User: The target is a DUF1493 domain-containing protein from an unclassified Pseudomonas, possibly just one domain of it: MNLAPHFPDDRPMHLLMQLLHEELGLPERKTISLGTCVNFDLGCDGADARQLMEALEEQFDVDLNDFDSHRYFHPEGQDLSLKRRAKGRGEKLPMTIGMLYQLIKTQHWDTAELERL

The starting binder is a nanobody: QVQLVESGGGLVQAGGSLRLSCAASGSISNAFRLGWYRQAPGKQRELVAVIIGGSSIKYADSVEGRSTISSDNAKNTVYLQLSSLKPEDTAVYYCNAKLQVSPGTSLLYDYWGQGTQVTVSS

Here is the predicted structure of the unmutated complex.
């Protein structure tokens, strides 16, 4: 696994990367940066997304009251091609490693703040 | 495995100050979270102040501007400085450390102290 220059090297980041590897697997040959998207680049969606967010909440005690899964992920068990054909329903926003790192450090999901990252 | 022991509590007049200390029996330098929580009679335990990853600090709104959390990793000690104390700050204050269970896992475990009483008289 290759990390971009200036990638954080603190305990929260180490634990986050370890969790992402355990839940999703991380690519050996891709460069990983704060801009890497768990949904777009690492293929996290559906049941994997639910499991990831549950793991983040359980392990790091983060407040997800403002979190809206629909902004980033498709629902479990649905045909993604049908979802993308519905106007406006198939477009998802990036969820980056940097957003998750900030979530862990601030201990709560603030949609407006995190989406400005 | 890690024991946390709070000290520095006691009786203080409103407007006064206290410094709470929490000594850990093991290293806290790699803690995910170090912090202070409090519980008043008949209320739920609430966050007072935490350090995430050694540098990111969060305070409860009720004590922001009147409290300072810090740590001394060489002494395995966490501090909470409280000032401009109010009767509503009366509570048992608990030290917390959230540490990795073992190398190679993302699992974390919370350790708690026994608590120290802070009583603020009017």
């Amino acid at each position: 696994m290759n990390l971009a220059p200036h990638f954080p090297d603190d305990r929260p980041m180490h634990l986050l990367m370890q969790l992402l590897h355990e839940e999703l697997g991380l690519p050996e040959r891709k460069t990983i940066s704060l801009g890497t998207c768990v949904n777009f680049d690492l293929g996290c969606d559906g049941a994997d997304a639910r499991q990831l967010m549950e793991a983040l909440e359980e392990q790091f005690d983060v407040d997800l009251n403002d979190f809206d899964s629909h902004r980033y992920f498709h629902p479990e068990g649905q045909d993604l091609s049908l979802k993308r054909r519905a106007k406006g329903r198939g477009e998802k926003l990036p969820m980056t490693i940097g957003m998750l790192y900030q979530l862990i450090k601030t201990q709560h999901w603030d949609t407006a703040e995190l989406e400005r990252l | 495995q890690v024991q946390l022991v709070e000290s520095g509590g006691g009786l203080v007049q409103a407007g006064g100050s206290l410094r709470l200390s929490c000594a850990a029996s093991g290293s806290i330098s790699n803690a995910f979270r170090l912090g202070w929580y409090r519980q008043a009679p008949g209320k739920q335990r609430e966050l007072v102040a935490v350090i995430i990853g050694g540098s990111s600090i969060k305070y409860a709104d009720s004590v922001e501007g009147r409290s300072t959390i810090s740590s001394d990793n060489a002494k395995n000690t966490v501090y909470l400085q409280l000032s401009s104390l109010k009767p509503e700050d009366t509570a048992v204050y608990y030290c917390n450390a959230k540490l990795q269970v073992s190398p190679g896992t993302s699992l974390l475990y919370d350790y708690w102290g026994q608590g120290t009483q802070v009583t603020v008289s009017s």

Where do they meet?

Expert: The site is mostly helical, taking in the target's R11, P12, L15, Q18, L19, E22, E58, Q59, F60 and I104 to T106, with D61, Q107 and H108 in loops. All three of the nanobody's CDR loops reach it. Numbering is sequential along each chain, rather than following an antibody scheme. However plausible they look, the structures and binding effects here are computed, not measured.

User: How would binding shift if the nanobody took on S106→G?

Expert: It would probably weaken sharply. S106, in CDR3, rests against the target's L19 and hydrogen bonds to E22 through both backbone and side chain. The candidate has no reliable modelled pose. Glycine removes the side chain and adds flexibility, and either could unsettle the loop.

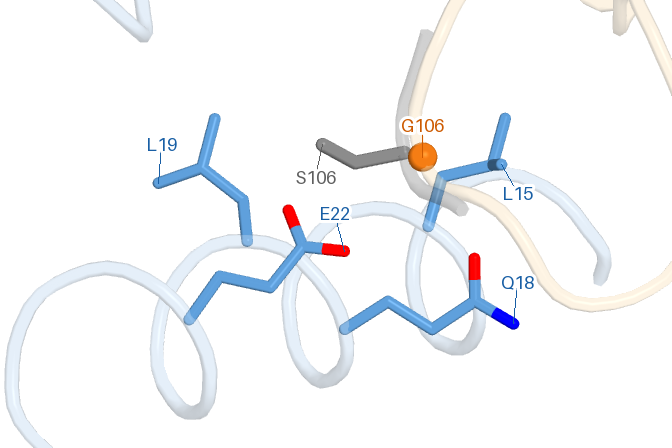
S106→G near the target's L15, Q18, L19 and E22, with the old side chain gray, the new one orange and target residues blue. Each close-up shows one of several predicted models, with close polar atoms joined by dashes; a bond that most other predictions lack is treated as absent in the text.

User: How should D110→A rank against the best design so far?

Expert: Far below it, by prediction. D110, in CDR3, lies close to the target's D61, so removing a negative charge might seem helpful. Yet no convincing complex emerges, and the contacts don't explain why.

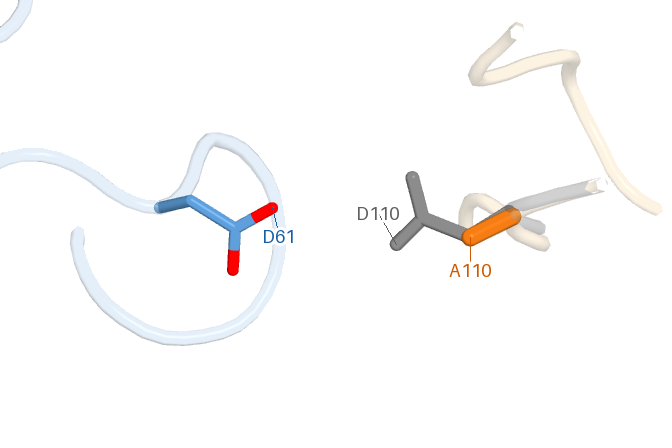
D110→A near the target's D61, laid onto the earlier design's pose.

User: Tell me whether F32→L leaves binding better or worse.

Expert: Much worse, as modelled. F32, in CDR1, sits against a hydrophobic patch formed by the target's P12, L15, F60 and I104. With leucine the pose becomes uncertain, which suggests that a smaller nonpolar side chain cannot cover the patch as the broad aromatic ring does.

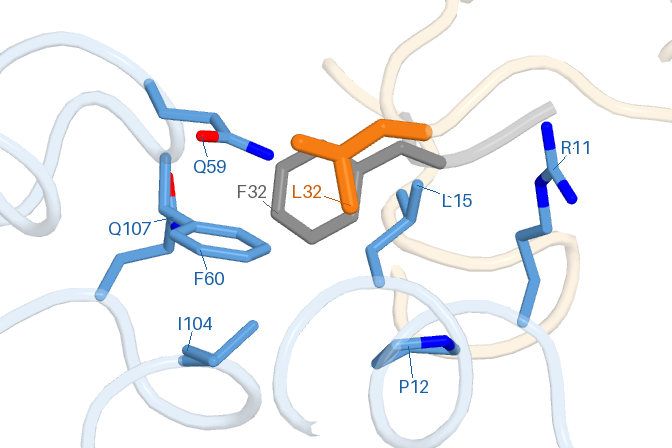
F32→L among the target's R11, P12, L15, Q59, F60, I104 and Q107.

User: Would D110→Q be a gain or a loss?

Expert: A large predicted loss. Glutamine stays polar while removing the like charge beside the target's D61, but the nanobody finds no dependable placement. Polarity alone apparently cannot replace this aspartate.

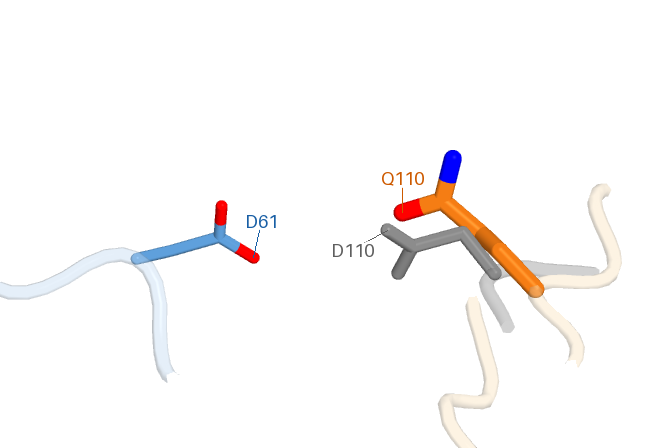
D110→Q beside the target's D61, laid onto the earlier design's pose.

User: What would A31→E do to binding?

Expert: It would likely weaken it greatly. A31, in CDR1, only grazes the target's R11. Glutamate could in principle pair with that arginine, but no credible pose results. Its bulk or charge may fit poorly here, though the contacts leave that open.

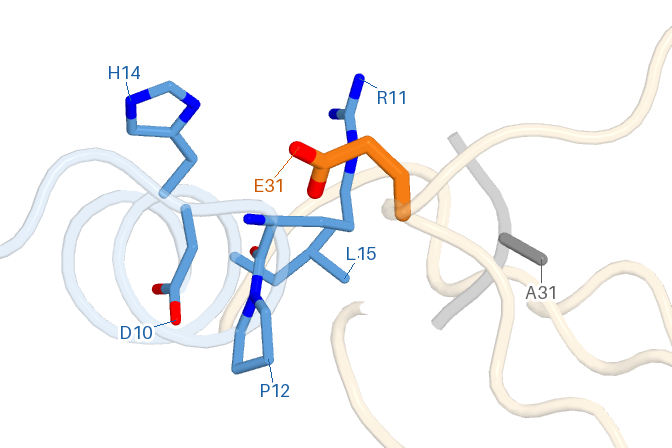
A31→E near the target's D10, R11, P12, H14 and L15, laid onto the earlier design's pose.

User: Where would L108→F rank?

Expert: Far below the best design so far, in the predictions. L108, in CDR3, nestles against the target's L15 and F60 while its backbone hydrogen bonds to Q59. Phenylalanine keeps the nonpolar character, yet the pose is no longer trustworthy. The rigid ring may be the wrong shape for this space.

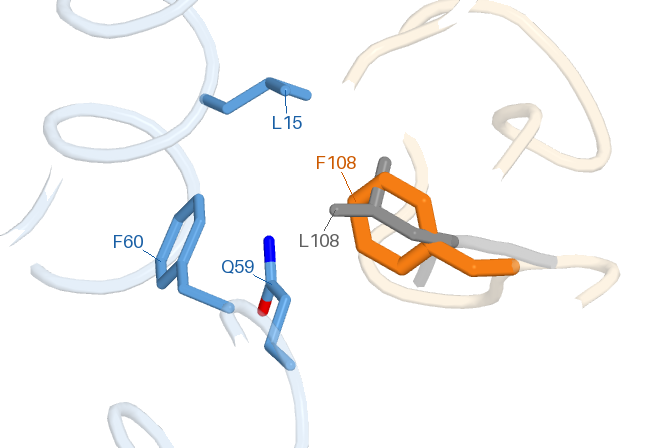
L108→F near the target's L15, Q59 and F60.

User: Does D110→L leave binding better or worse?

Expert: Far worse, as computed, with no settled pose. Small, polar and now hydrophobic replacements all fare badly, although each removes the like charge near the target's D61. The aspartate may support the nanobody's own loop shape, but that is an inference.

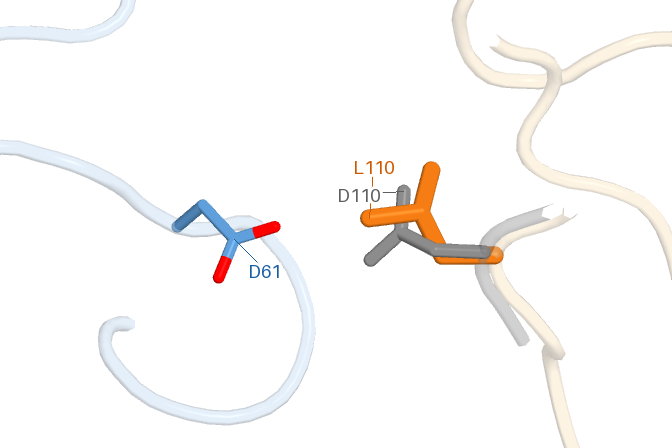
D110→L next to the target's D61, laid onto the earlier design's pose.

User: Is I52→N a gain or a loss?

Expert: A heavy loss is expected. I52, in CDR2, leans on the target's K105 and Q107, and asparagine yields no clear binding mode. Those target residues have polar tips, but their carbon stems plausibly suit a nonpolar neighbour. The starting design remains the best so far.

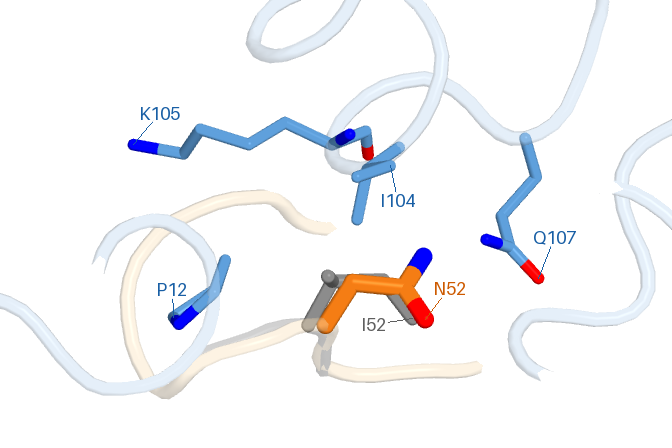
I52→N near the target's P12, I104, K105 and Q107.

User: How would binding shift with T105→R?

Expert: It would probably strengthen. The nanobody's T105, in CDR3, merely brushes the target's L15, Q18 and E22, whereas arginine has the reach and charge to form a salt bridge with E22. Its K98 also gains a hydrogen bond to the target's Q59 backbone. These gains seem to outweigh lost packing of the nanobody's F32 on P12 and S56 on the target's K105. The mutation is carried forward.

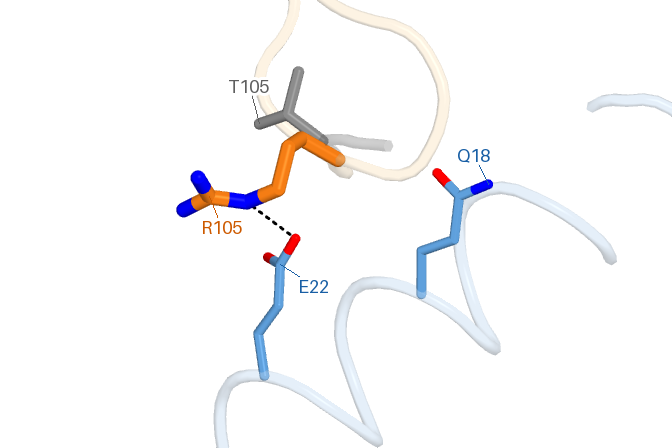
T105→R near the target's Q18 and E22.

User: How should R33→K rank against that design?

Expert: Above it, by prediction. Both residues at this CDR1 position form a salt bridge with the target's D61. The difference appears nearby, where the nanobody's K98 now presses against Q59 and D61. Perhaps the slimmer lysine leaves it room to settle. The best design so far now carries T105→R + R33→K.

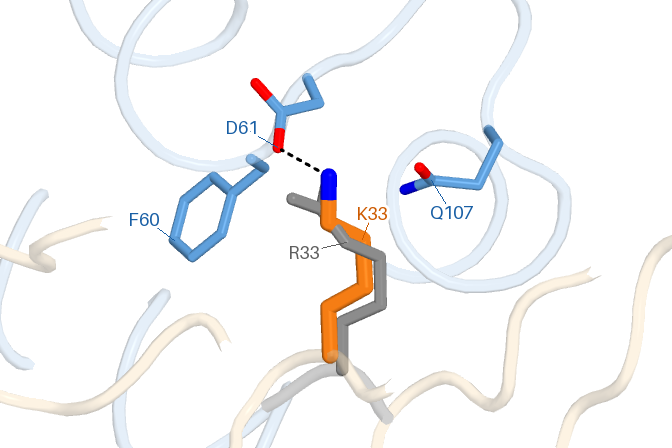
R33→K near the target's F60, D61 and Q107.

User: On this background, does S106→G leave binding better or worse?

Expert: Worse, as modelled. Serine here touches the target's Q18 and L19 and hydrogen bonds to E22. Glycine gives all that up, keeping only glancing contact with Q18 and Q59. A pose survives this time, but the position still seems to need a side chain.

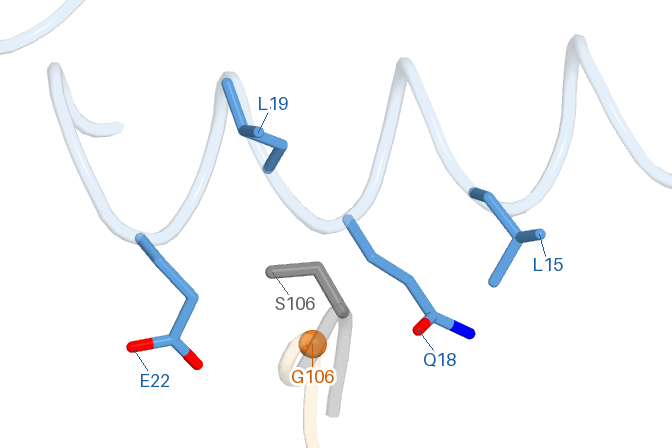
S106→G near the target's L15, Q18, L19 and E22.

User: Would S56→E be a gain or a loss?

Expert: Neither, as predicted binding is about equal. S56, in CDR2, hydrogen bonds to the backbone of the target's K105. Glutamate trades that for packing and a salt bridge with the same lysine, apparently an even exchange. Serine stays.

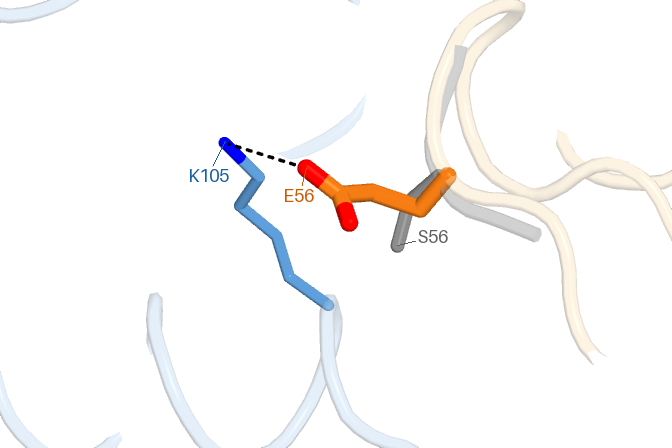
S56→E beside the target's K105.

User: How would binding respond to S106→V?

Expert: It would probably strengthen. Valine loses serine's side-chain hydrogen bond to the target's E22 but keeps the backbone one, and its packing extends from Q18 and L19 to E22, Q59 and F60. The nanobody's L108 also gains contact with Q59. Filling this partly hydrophobic space seems worth more than the hydroxyl, and V106 joins the best design so far.

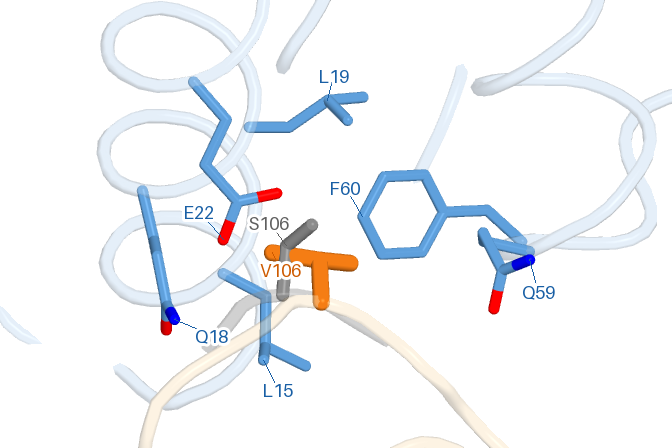
S106→V among the target's L15, Q18, L19, E22, Q59 and F60.

User: How should L108→E rank?

Expert: Far below the best design so far, as computed. Leucine lies against the target's L15, Q59 and F60, with a backbone hydrogen bond to Q59. Glutamate leaves no reliable pose, likely because burying a charge on that nonpolar surface is costly. Given the phenylalanine result, both shape and hydrophobicity appear to matter.

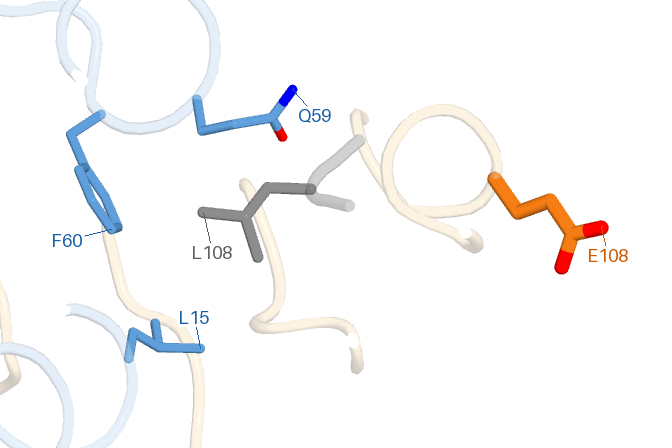
L108→E near the target's L15, Q59 and F60, laid onto the earlier design's pose.

User: Tell me whether R105→K leaves binding better or worse.

Expert: Neither; predicted binding looks about equal. In the current model the nanobody's R105 no longer forms its salt bridge and only skims the target's Q18 and E22, as lysine does too. Either long, positive side chain seems acceptable, and arginine is retained.

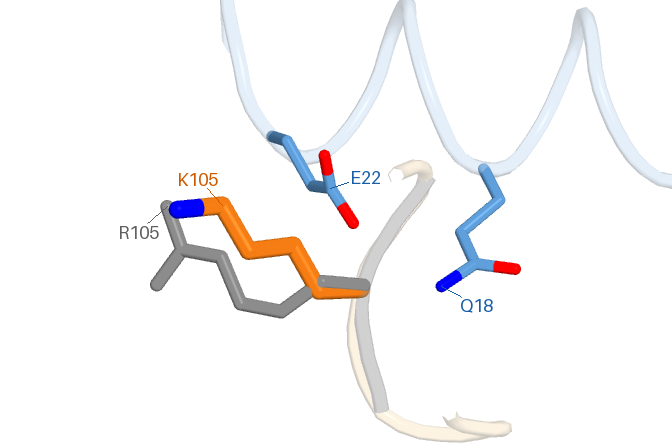
R105→K near the target's Q18 and E22.

User: Would R105→G be a gain or a loss?

Expert: A large loss, by prediction. Light contact with the target's Q18 and E22 becomes light contact with L15 and Q18, but more changes elsewhere. The nanobody's K98 loses its hydrogen bonds to the E58 and Q59 backbone, and V106 loses its backbone bond to E22. A side chain here may steady CDR3, and a positive charge may help near E22 even without a salt bridge.

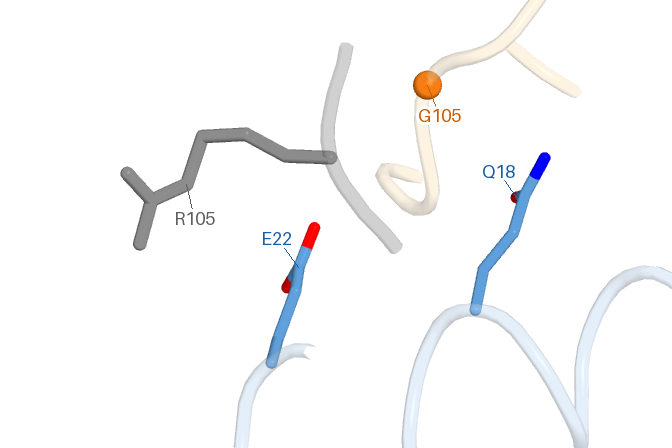
R105→G near the target's Q18 and E22.

User: How would binding shift with S56→D?

Expert: It would probably not shift. Aspartate keeps serine's packing against the target's K105 and swaps the hydrogen bond to its backbone for a salt bridge. As with glutamate, the charge pair brings no clear benefit, perhaps because water competes for it. Serine is kept.

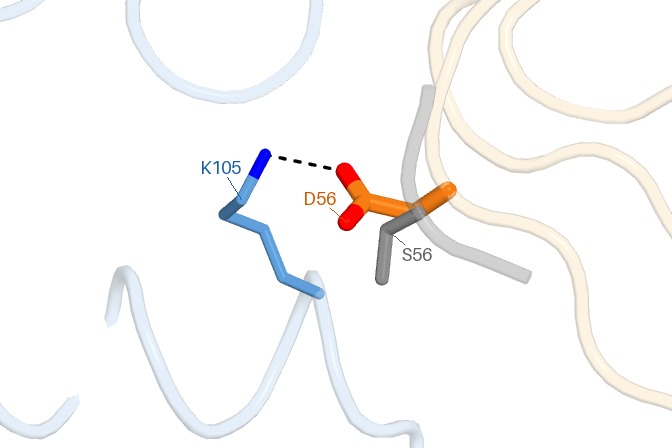
S56→D beside the target's K105.

User: Where would V106→A rank?

Expert: Below the best design so far, in the predictions. Alanine keeps the backbone hydrogen bond to the target's E22 and contact with Q18 and L19, but loses valine's packing against E22, Q59 and F60. The nanobody's R105 regains its salt bridge with E22, which apparently does not make up for the emptier space. Valine stays.

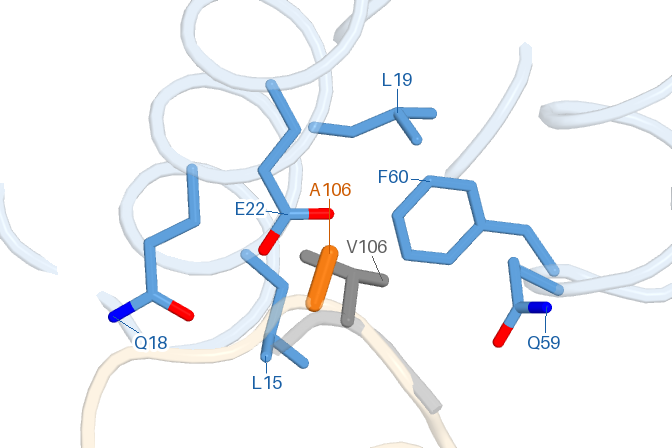
V106→A among the target's L15, Q18, L19, E22, Q59 and F60.

User: Which design is best overall?

Expert: The one carrying R33→K + T105→R + S106→V, which has a confidently modelled interface and is predicted to bind far better than the start.

Its sequence is: QVQLVESGGGLVQAGGSLRLSCAASGSISNAFKLGWYRQAPGKQRELVAVIIGGSSIKYADSVEGRSTISSDNAKNTVYLQLSSLKPEDTAVYYCNAKLQVSPGRVLLYDYWGQGTQVTVSS

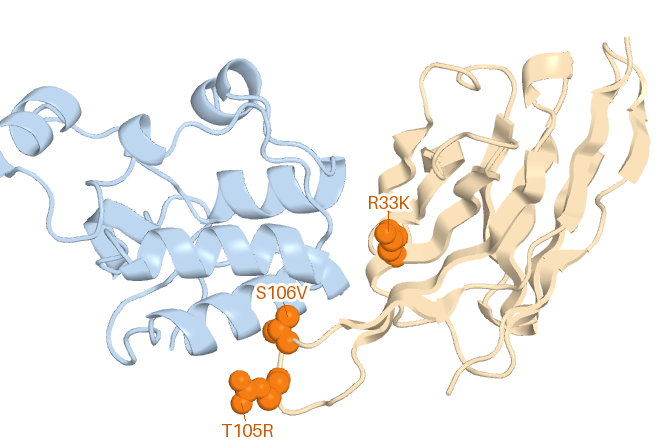
The whole final complex, with the target pale blue, the binder pale orange and side chains that differ from the start as orange spheres.

User: What does this target want from a binder?

Expert: The predictions favor closely fitted nonpolar side chains: the nanobody's F32 against the target's L15, F60 and I104, L108 against L15, Q59 and F60, V106 between Q18, L19, E22, Q59 and F60, and I52 against Q107.

Around these, they favor positive charge facing the target's acids. The nanobody's K33 and K98 pair with D61, with lysine preferred to arginine at 33, while either serves at 105, near E22. Its N30 and Q100 hydrogen bond to the target's R11 and Q18, though neither they nor K98 are varied here. Position 56 accepts serine or an acid about equally.

The predictions argue against glycine at the nanobody's 105 or 106, alanine in place of V106, leucine at 32, asparagine at 52, glutamate at 31, and a ring or an acid at 108. They also favor keeping D110, since every replacement tried fares far worse despite relieving its apparent repulsion with the target's D61.